Mutating a minibinder against a GCN5-related N-acetyltransferase

The target is a GCN5-related N-acetyltransferase from Eubacteriales, or possibly one domain of it: MVELRPVDKNNIDDVLTLEVHEYQKSYVSTVAESLAQAYAYNDNAYPFAVYSGDEIVGFIMMGYYEVKQYYTLWKFLIDKDHQRRGYGRQALALGIKFLKDRFDVDSVYTGVVPGNAVANRLYRSVGFVPTGLIELGMEEMRLVLSQEGQ

The starting binder is a 73-residue minibinder: DYWEQVERAAATGDKDKLLEAYREAAAEAIMAGNQRAGLEIMKEAKNNPVFSKEERDVLQQEYVKLKMYADNN

Predicted structure:
């Protein structure tokens, strides 16, 4: 049902309207910051708008983390008015497929902070498991990809 | 209060102790749910001229990762 569209001149205004929760105090949205980083790290960042039909419902950025030389789910946001409709799981599956198709990776990584139960449940439901590494209070998680499972 | 251990380490003049103090203070803030404080601590660390360019590049990557992961939903 959802699709990923690269962020470009045709959708940037819609992408920038995605709402963040009010606990983020910035005159620049979290999505705007992610796009600035994608520009700065353009070889290593892959930002996408998430659409359900013609309606933008989220943002997902896949990446390559040079320090550890692995591919990651870097940034992920479903608009607050579109949550709990399965869009997050669908977008994540498509982002993982992008990494598999483009880079033929065997694993995808991400990190989660303690207390973010929503993200933790989503990542586990897709098959991410903790690696046992904790850095700066963030728990590293890994998804092992299978050639048999699509 | 997170900054107290950083200030004590800075007073020693030992940059390795200072680096450890930054990372411990940021981790304490993150574990307590104070993501903004953790980010502010790492932002100071990555810009501190006492560290080499190589050390600041690593700190920059750590800061970016923390900032991106801290508010995913």
């Amino acid at each position: 049902m959802v699709e990923l569209r690269p962020v470009d001149k045709n959708n940037i205004d819609d992408v920038l309207t995605l709402e963040v929760h009010e606990y983020q105090k910035s005159y620049v949205s979290t999505v705007a910051e992610s796009l600035a980083q994608a520009y700065a790290y353009n070889d290593n960042a892959y930002p996408f708008a998430v659409y359900s039909g013609d309606e933008i419902v989220g943002f997902i950025m896949m990446g390559y983390y040079e320090v550890k030389q692995y591919y990651t789910l870097w940034k992920f946001l479903i608009d607050k008015d579109h949550q709990r409709r399965g869009y997050g799981r669908q977008a994540l599956a498509l982002g993982i497929k992008f990494l598999k198709d483009r880079f033929d990776v065997d694993s995808v990584y991400t990190g989660v902070v303690p207390g973010n139960a929503v993200a933790n449940r989503l990542y586990r439901s897709v098959g991410f498991v903790p690696t046992g590494l904790i850095e700066l209070g963030m728990e590293e998680m890994r998804l092992v990809l299978s050639q048999e499972g699509q | 209060d997170y900054w107290e251990q950083v200030e004590r380490a800075a007073a020693t003049g030992d940059k390795d102790k200072l680096l450890e103090a930054y990372r411990e203070a940021a981790a304490e803030a993150i574990m307590a749910g104070n993501q903004r404080a953790g980010l502010e601590i790492m932002k100071e660390a990555k810009n501190n001229p006492v560290f080499s360019k190589e050390e600041r590049d690593v700190l920059q990557q750590e800061y970016v990762k923390l900032k991106m992961y801290a508010d995913n939903n």

All structures and binding effects described here are computed, not measured. In the starting model, binder helices 2 and 3 rest against the target loop carrying Leu136 and Gly137. Helix 4 lies across target strands that include Tyr65, Trp74, Thr110 and Met138, and the binder's tail runs along target Lys75 to Ile78. The starting design is the first running best.

1. A27G+I30V trims two side chains on binder helix 2. Ala27 packs against target Leu136, while Ile30 only grazes Val113, Leu136 and Gly137. Predicted affinity increases, and this becomes the running best. Gly27 makes little contact, but Val30 settles on target Gly137, and helix 4 gains packing against target Leu136, Gln37 and Met61. Smaller residues may let the binder sit closer.

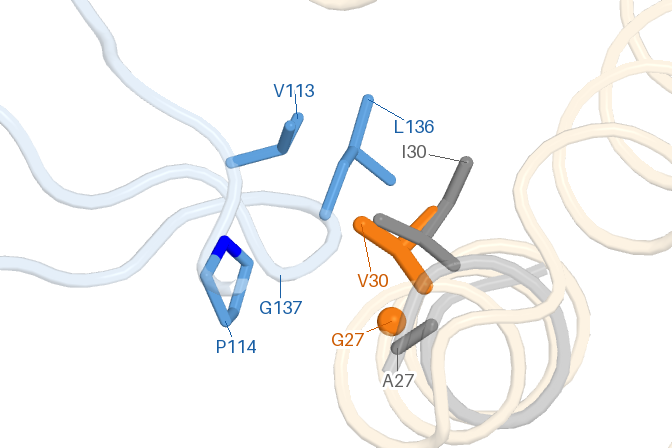
A27G+I30V beside target Val113, Pro114, Leu136 and Gly137, with old side chains in gray, new ones in orange and target residues in blue. Dashes in these pictures mark polar contacts in a single prediction; the text counts only contacts that most of the models share.

2. E62Q+K67G removes two charges from helix 4, where Glu62 leans on target Leu136 and Lys67 forms a salt bridge with target Glu33. Predicted affinity decreases, so the pair is dropped. The binder shifts, Gln62 keeps only faint contact, and Gly67 hydrogen-bonds through its backbone to target Trp74 and Lys75. That probably cannot repay the lost salt bridge and packing.

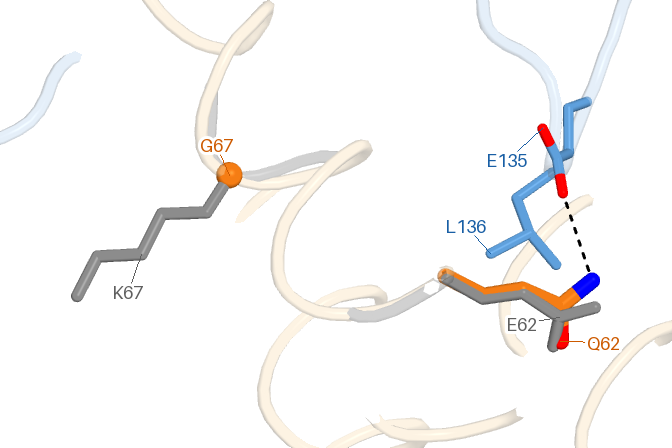
E62Q+K67G, shown with target Glu135 and Leu136.

3. R23N+Y69L replaces Arg23, which lies on target Leu136, and Tyr69, which covers target Trp74, Thr110, Gly111 and Met138. Predicted affinity decreases sharply, and the running best stands. No reliable binding pose emerges, so there are no new contacts to interpret. Both replacements are shorter and may fail to reach their partners.

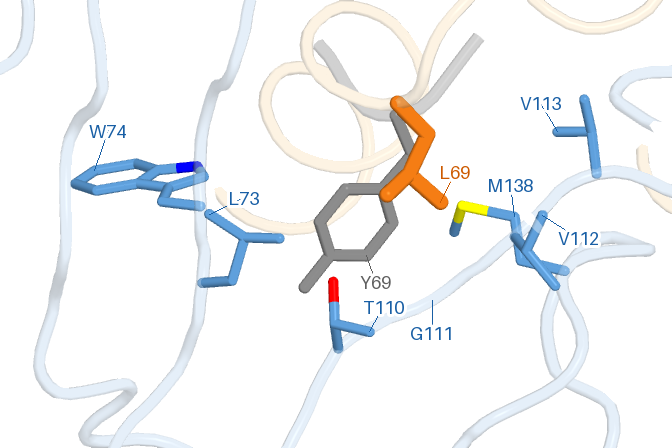
Y69L superimposed on the earlier pose, near target Trp74, Thr110, Gly111 and Met138.

4. Q61E+Y69Q changes the same tyrosine along with Gln61, which packs on target Tyr41 and Val67. The result is a large decrease in predicted affinity, and neither mutation is kept. In a shifted pose, Glu61 makes a backbone hydrogen bond to target Tyr65, while Gln69 hardly meets the surface the ring covered. Salt bridges form elsewhere, but apparently do not make up for the missing packing.

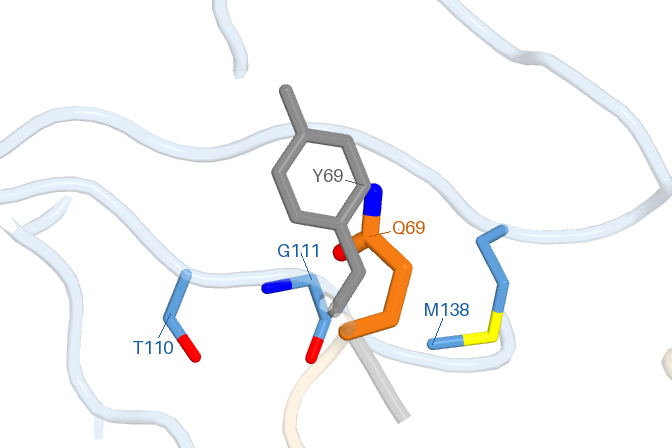
Y69Q with target Thr110, Gly111 and Met138.

5. V64M+N72K alters Val64, which sits against target Gln37 and Trp74, and the tail residue Asn72, which hydrogen-bonds to target Phe76, Asn116 and Tyr123. Predicted affinity decreases, and the design is set aside. The binder moves, with Met64 on target Tyr41 and Lys72 on target Leu73 and Phe76. Lysine does not reproduce the short amide's hydrogen bonds, a likely cost.

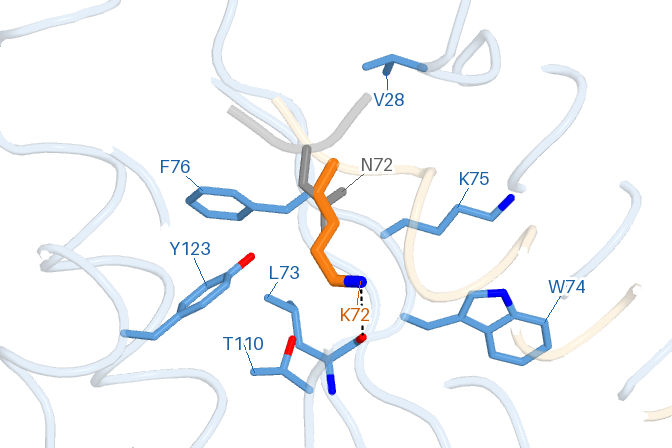
N72K among target Leu73, Trp74, Lys75, Phe76 and Tyr123.

6. E62S+L66W shrinks Glu62, a contact for target Leu136, and enlarges Leu66, a contact for target Met138. Predicted affinity decreases steeply, leaving the running best in place. The model cannot place the binder with confidence. Serine may be too short for Leu136, or tryptophan too bulky beside Met138.

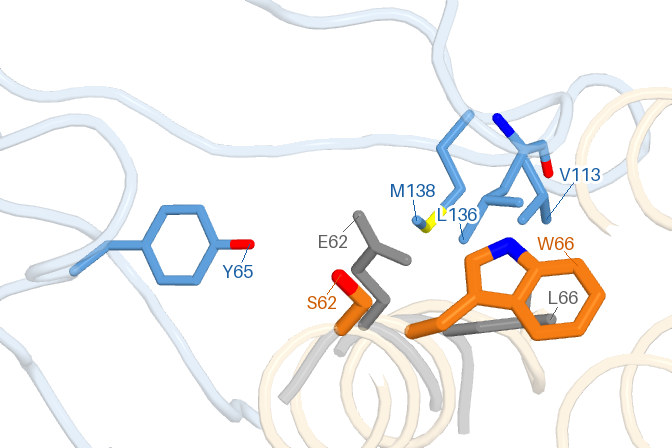
E62S+L66W overlaid on the earlier pose, with target Tyr65, Val113, Leu136 and Met138.

7. V30I+Y69K restores isoleucine where Val30 meets target Gly137, and puts lysine in place of the ring lying on target Trp74, Thr110, Gly111 and Met138. A large decrease in predicted affinity rules the pair out. Again there is no dependable pose. The starting design binds in the model with Ile30, so suspicion falls on Lys69, whose narrow chain may cover this patch poorly.

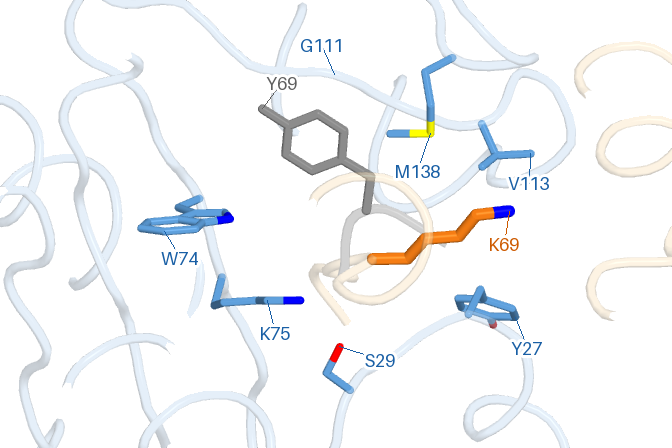
Y69K with target Trp74, Lys75, Gly111, Val113 and Met138.

8. N72Q+N73A edits the binder's last two residues. Asn72 bonds to target Phe76, Asn116 and Tyr123, while Asn73 bonds to the backbone of target Phe76 and Ile78 and touches Leu77. Predicted affinity decreases, and both asparagines stay. Gln72 merely brushes its neighbours, and Ala73 has no lasting contact. Glutamine retains the amide, so the site seems to need that group at asparagine's exact reach.

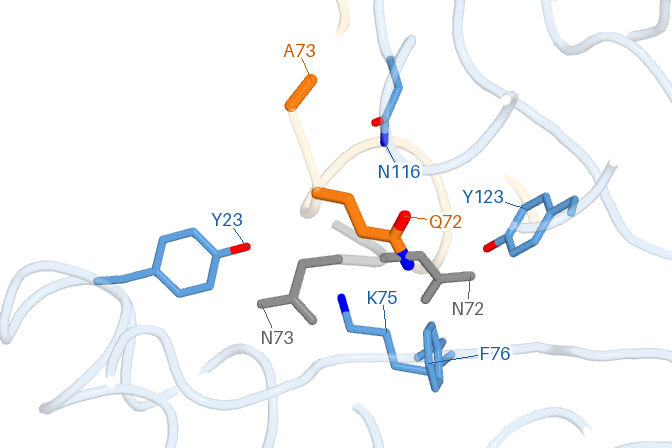
N72Q+N73A near target Lys75, Phe76, Asn116 and Tyr123.

9. M31E+A70R introduces charges at Met31, which packs on target Gly137, and Ala70, which lightly touches target Val113 and Asn116. Predicted affinity decreases greatly, so the design is discarded. Without a trustworthy pose, the cause is uncertain. Glutamate may pay to shed water against the target loop, and arginine may not fit the space alanine occupies.

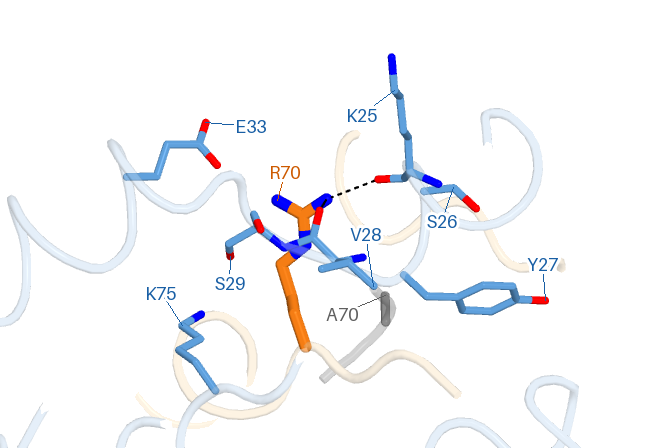
A70R with target Lys25 to Ser29, Glu33 and Lys75.

10. R36E+K65V reverses the charge of Arg36 on helix 3, which has no steady target contact, and replaces Lys65 on helix 4, which lies against target Tyr65. Predicted affinity increases, making this the running best. Glu36 also stays clear of the target, but Val65 packs against target Tyr65, Trp74 and Met138. A compact hydrophobic residue plausibly suits these aromatic and sulfur-containing neighbours, although the charge reversal could contribute.

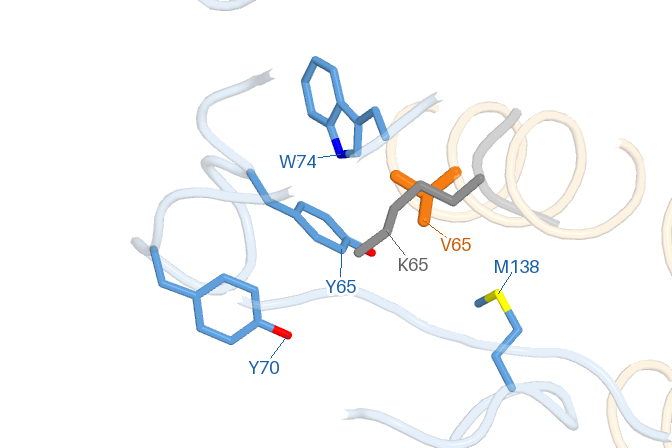
K65V among target Tyr65, Tyr70, Trp74 and Met138.

11. Y69N+D71W swaps out Tyr69, still spanning target Trp74, Thr110, Gly111 and Met138, and Asp71, which touches target Thr30. Predicted affinity decreases, and neither change is carried forward. The binder shifts, Asn69 retains only target Met138, and Trp71 finds no stable partner. The added ring evidently does not replace the one removed.

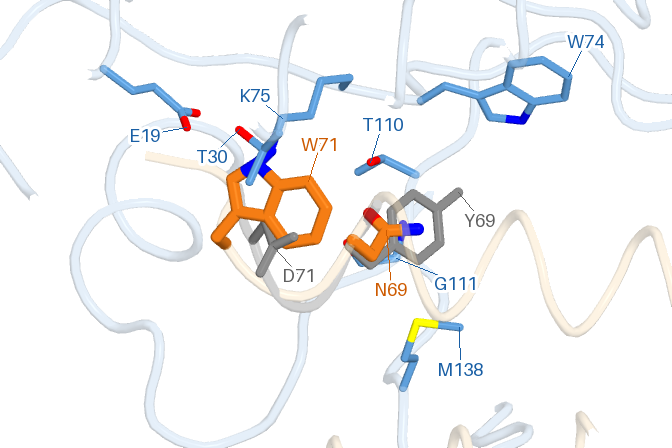
Y69N+D71W with target Thr30, Trp74, Thr110, Gly111 and Met138.

12. D71E+N72Y lengthens Asp71, beside target Thr30, and replaces Asn72, now hydrogen-bonded to target Trp74, Phe76, Asn116 and Tyr123. Predicted affinity decreases by a wide margin, and the running best holds. Glu71 skims target Tyr27, while Tyr72 packs on target Phe76 and Ala119 without the hydrogen bonds. Nonpolar contact looks like a poor exchange for that polar network.

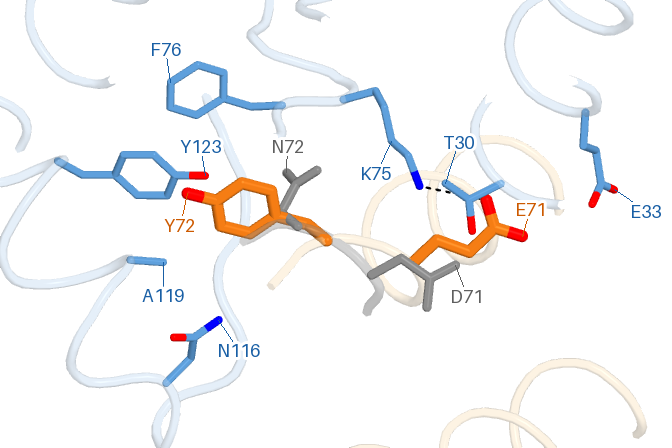
D71E+N72Y near target Thr30, Phe76, Asn116, Ala119 and Tyr123.

13. R23N+E36W changes Arg23, which now pairs with target Glu135 as well as packing on Leu136, and Glu36, which has no regular partner. The design shows a large decrease in predicted affinity and is dropped. Asn23 keeps Leu136 but loses the salt bridge, and Trp36 lands on target Ser26 and Tyr27. The binder shifts at the expense of packing by its Val30, Val64 and Val65, which may outweigh the new contacts.

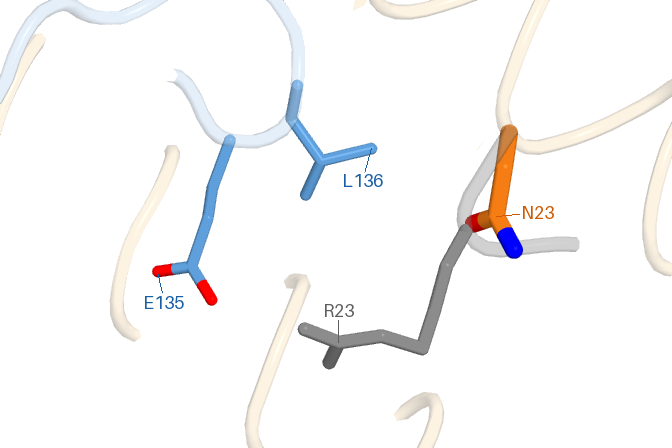
R23N beside target Glu135 and Leu136.

14. E36Y+Q61I puts another aromatic residue at the unengaged Glu36 and replaces Gln61, which touches target Tyr65 and Val67 and bonds to the latter's backbone. Predicted affinity is essentially unchanged, so the running best remains. Tyr36 meets target Tyr27, and Ile61 lies on target Tyr41 and Tyr65. The added packing may roughly offset the lost hydrogen bond.

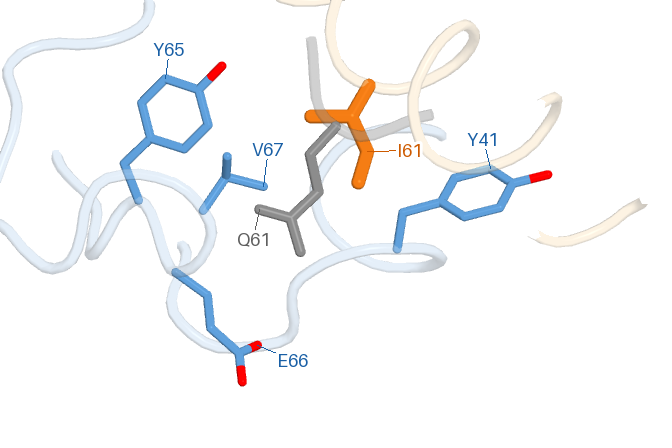
Q61I with target Tyr41, Tyr65, Glu66 and Val67.

15. L39V+Y69R shortens Leu39 on helix 3, which makes no consistent target contact, and replaces Tyr69 over target Trp74, Thr110, Gly111 and Met138. Predicted affinity increases, and this design takes over as the running best. Arg69 keeps the Thr110, Gly111 and Met138 contacts and adds a hydrogen bond to target Thr72. Its long chain and flat guanidinium may supply coverage that leucine, glutamine, lysine and asparagine lack. Val39 could matter too: it and binder Gln35 now pack on target Tyr27, while binder Glu36 bonds to target Ser26.

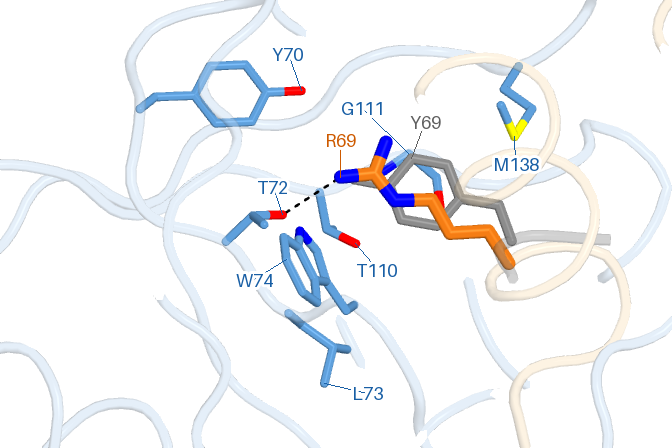
Y69R among target Thr72, Trp74, Thr110, Gly111 and Met138.

16. V39K+V65W replaces the valines resting on target Tyr27 and Tyr65, respectively. Predicted affinity decreases heavily, and both valines stay. Lys39 loses touch with the target, whereas Trp65 spreads across target Gly63, Tyr64, Tyr65, Thr72 and Trp74. Contacts with target Ser26, Leu136 and Gly137 disappear elsewhere, suggesting that the big ring may prop the binder away from other partners.

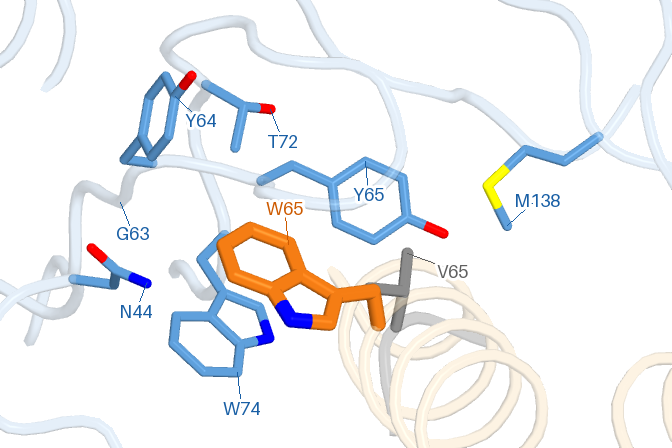
V65W with target Gly63, Tyr64, Tyr65, Thr72 and Trp74.

17. M31E+R69Q alters Met31, on target Gly137, and Arg69, which bonds to target Thr72 and covers Thr110, Gly111 and Met138. There is a large decrease in predicted affinity, and the pair is rejected. The pose changes, and neither new residue holds a target contact. Both substitutions also appear in earlier designs that fare badly, so either could be responsible.

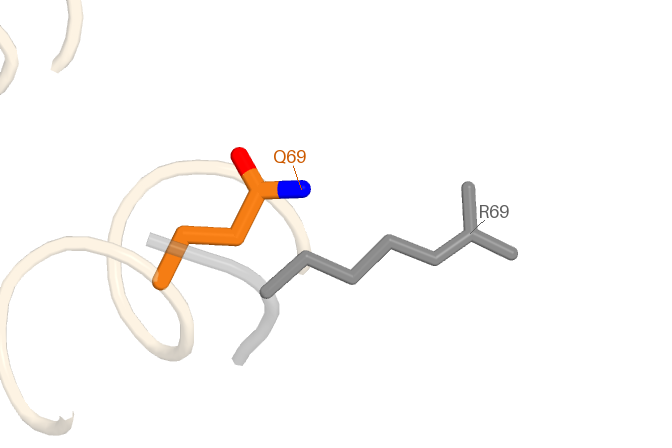
R69Q, with no target residue close enough to be drawn.

18. Q60M+E62R changes Gln60, which grazes target Gln37 and Tyr41, and reverses the charge of Glu62, on target Leu136. Predicted affinity decreases strongly, leaving the running best as it is. Met60 scarcely reaches Tyr41. Arg62 keeps Leu136 and gains a salt bridge with target Glu135, while binder Arg23 loses its hold on Leu136. The arginines may compete, but the contacts do not explain so large a loss.

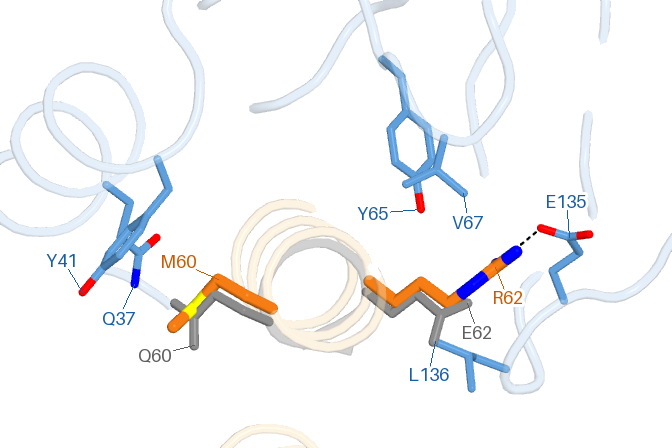
Q60M+E62R near target Gln37, Tyr41, Glu135 and Leu136.

The best design overall is design 15, which carries A27G+I30V+R36E+L39V+K65V+Y69R. Its modelled interface is confident, and its predicted affinity is far higher than that of the start.

Its sequence is: DYWEQVERAAATGDKDKLLEAYREAAGEAVMAGNQEAGVEIMKEAKNNPVFSKEERDVLQQEYVVLKMRADNN

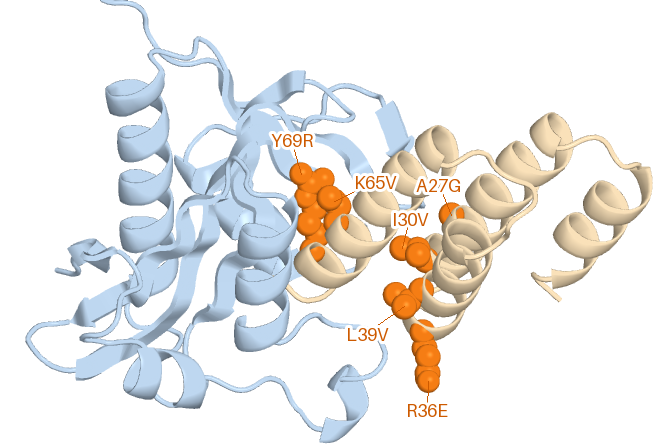
The final complex, with the target in pale blue, the binder in pale orange and side chains that differ from the start as orange spheres.

Because mutations come in pairs, preferences at single positions are inferences. On helix 4, the predictions favor a long, flat-ended side chain at binder position 69, arginine or tyrosine, over target Thr110, Gly111 and Met138. They favor compact valine at 65 against target Tyr65, with Leu66 on target Met138, Lys67 paired with target Glu33, and Met68 on target Met61 and Trp74. Every design that replaces binder Glu62, beside target Leu136, fares worse. In the tail, they favor Asn72 for its hydrogen bonds to target Phe76, Asn116 and Tyr123, with Asn73 pairing along the target backbone.

Against the target's Leu136 and Gly137 loop, the predictions favor small binder residues at 27 and 30, flanked by Arg23 and Met31. Binder Glu36 and Val39 suit target Ser26 and Tyr27, while position 61 appears more tolerant. The changes to avoid are shorter side chains or lysine at 69, tryptophan at 65 or 66, a charge at 31, and the loss of the asparagine at 72. Extra contacts at one position are of little predicted benefit when the rest of the binder gives up its fit.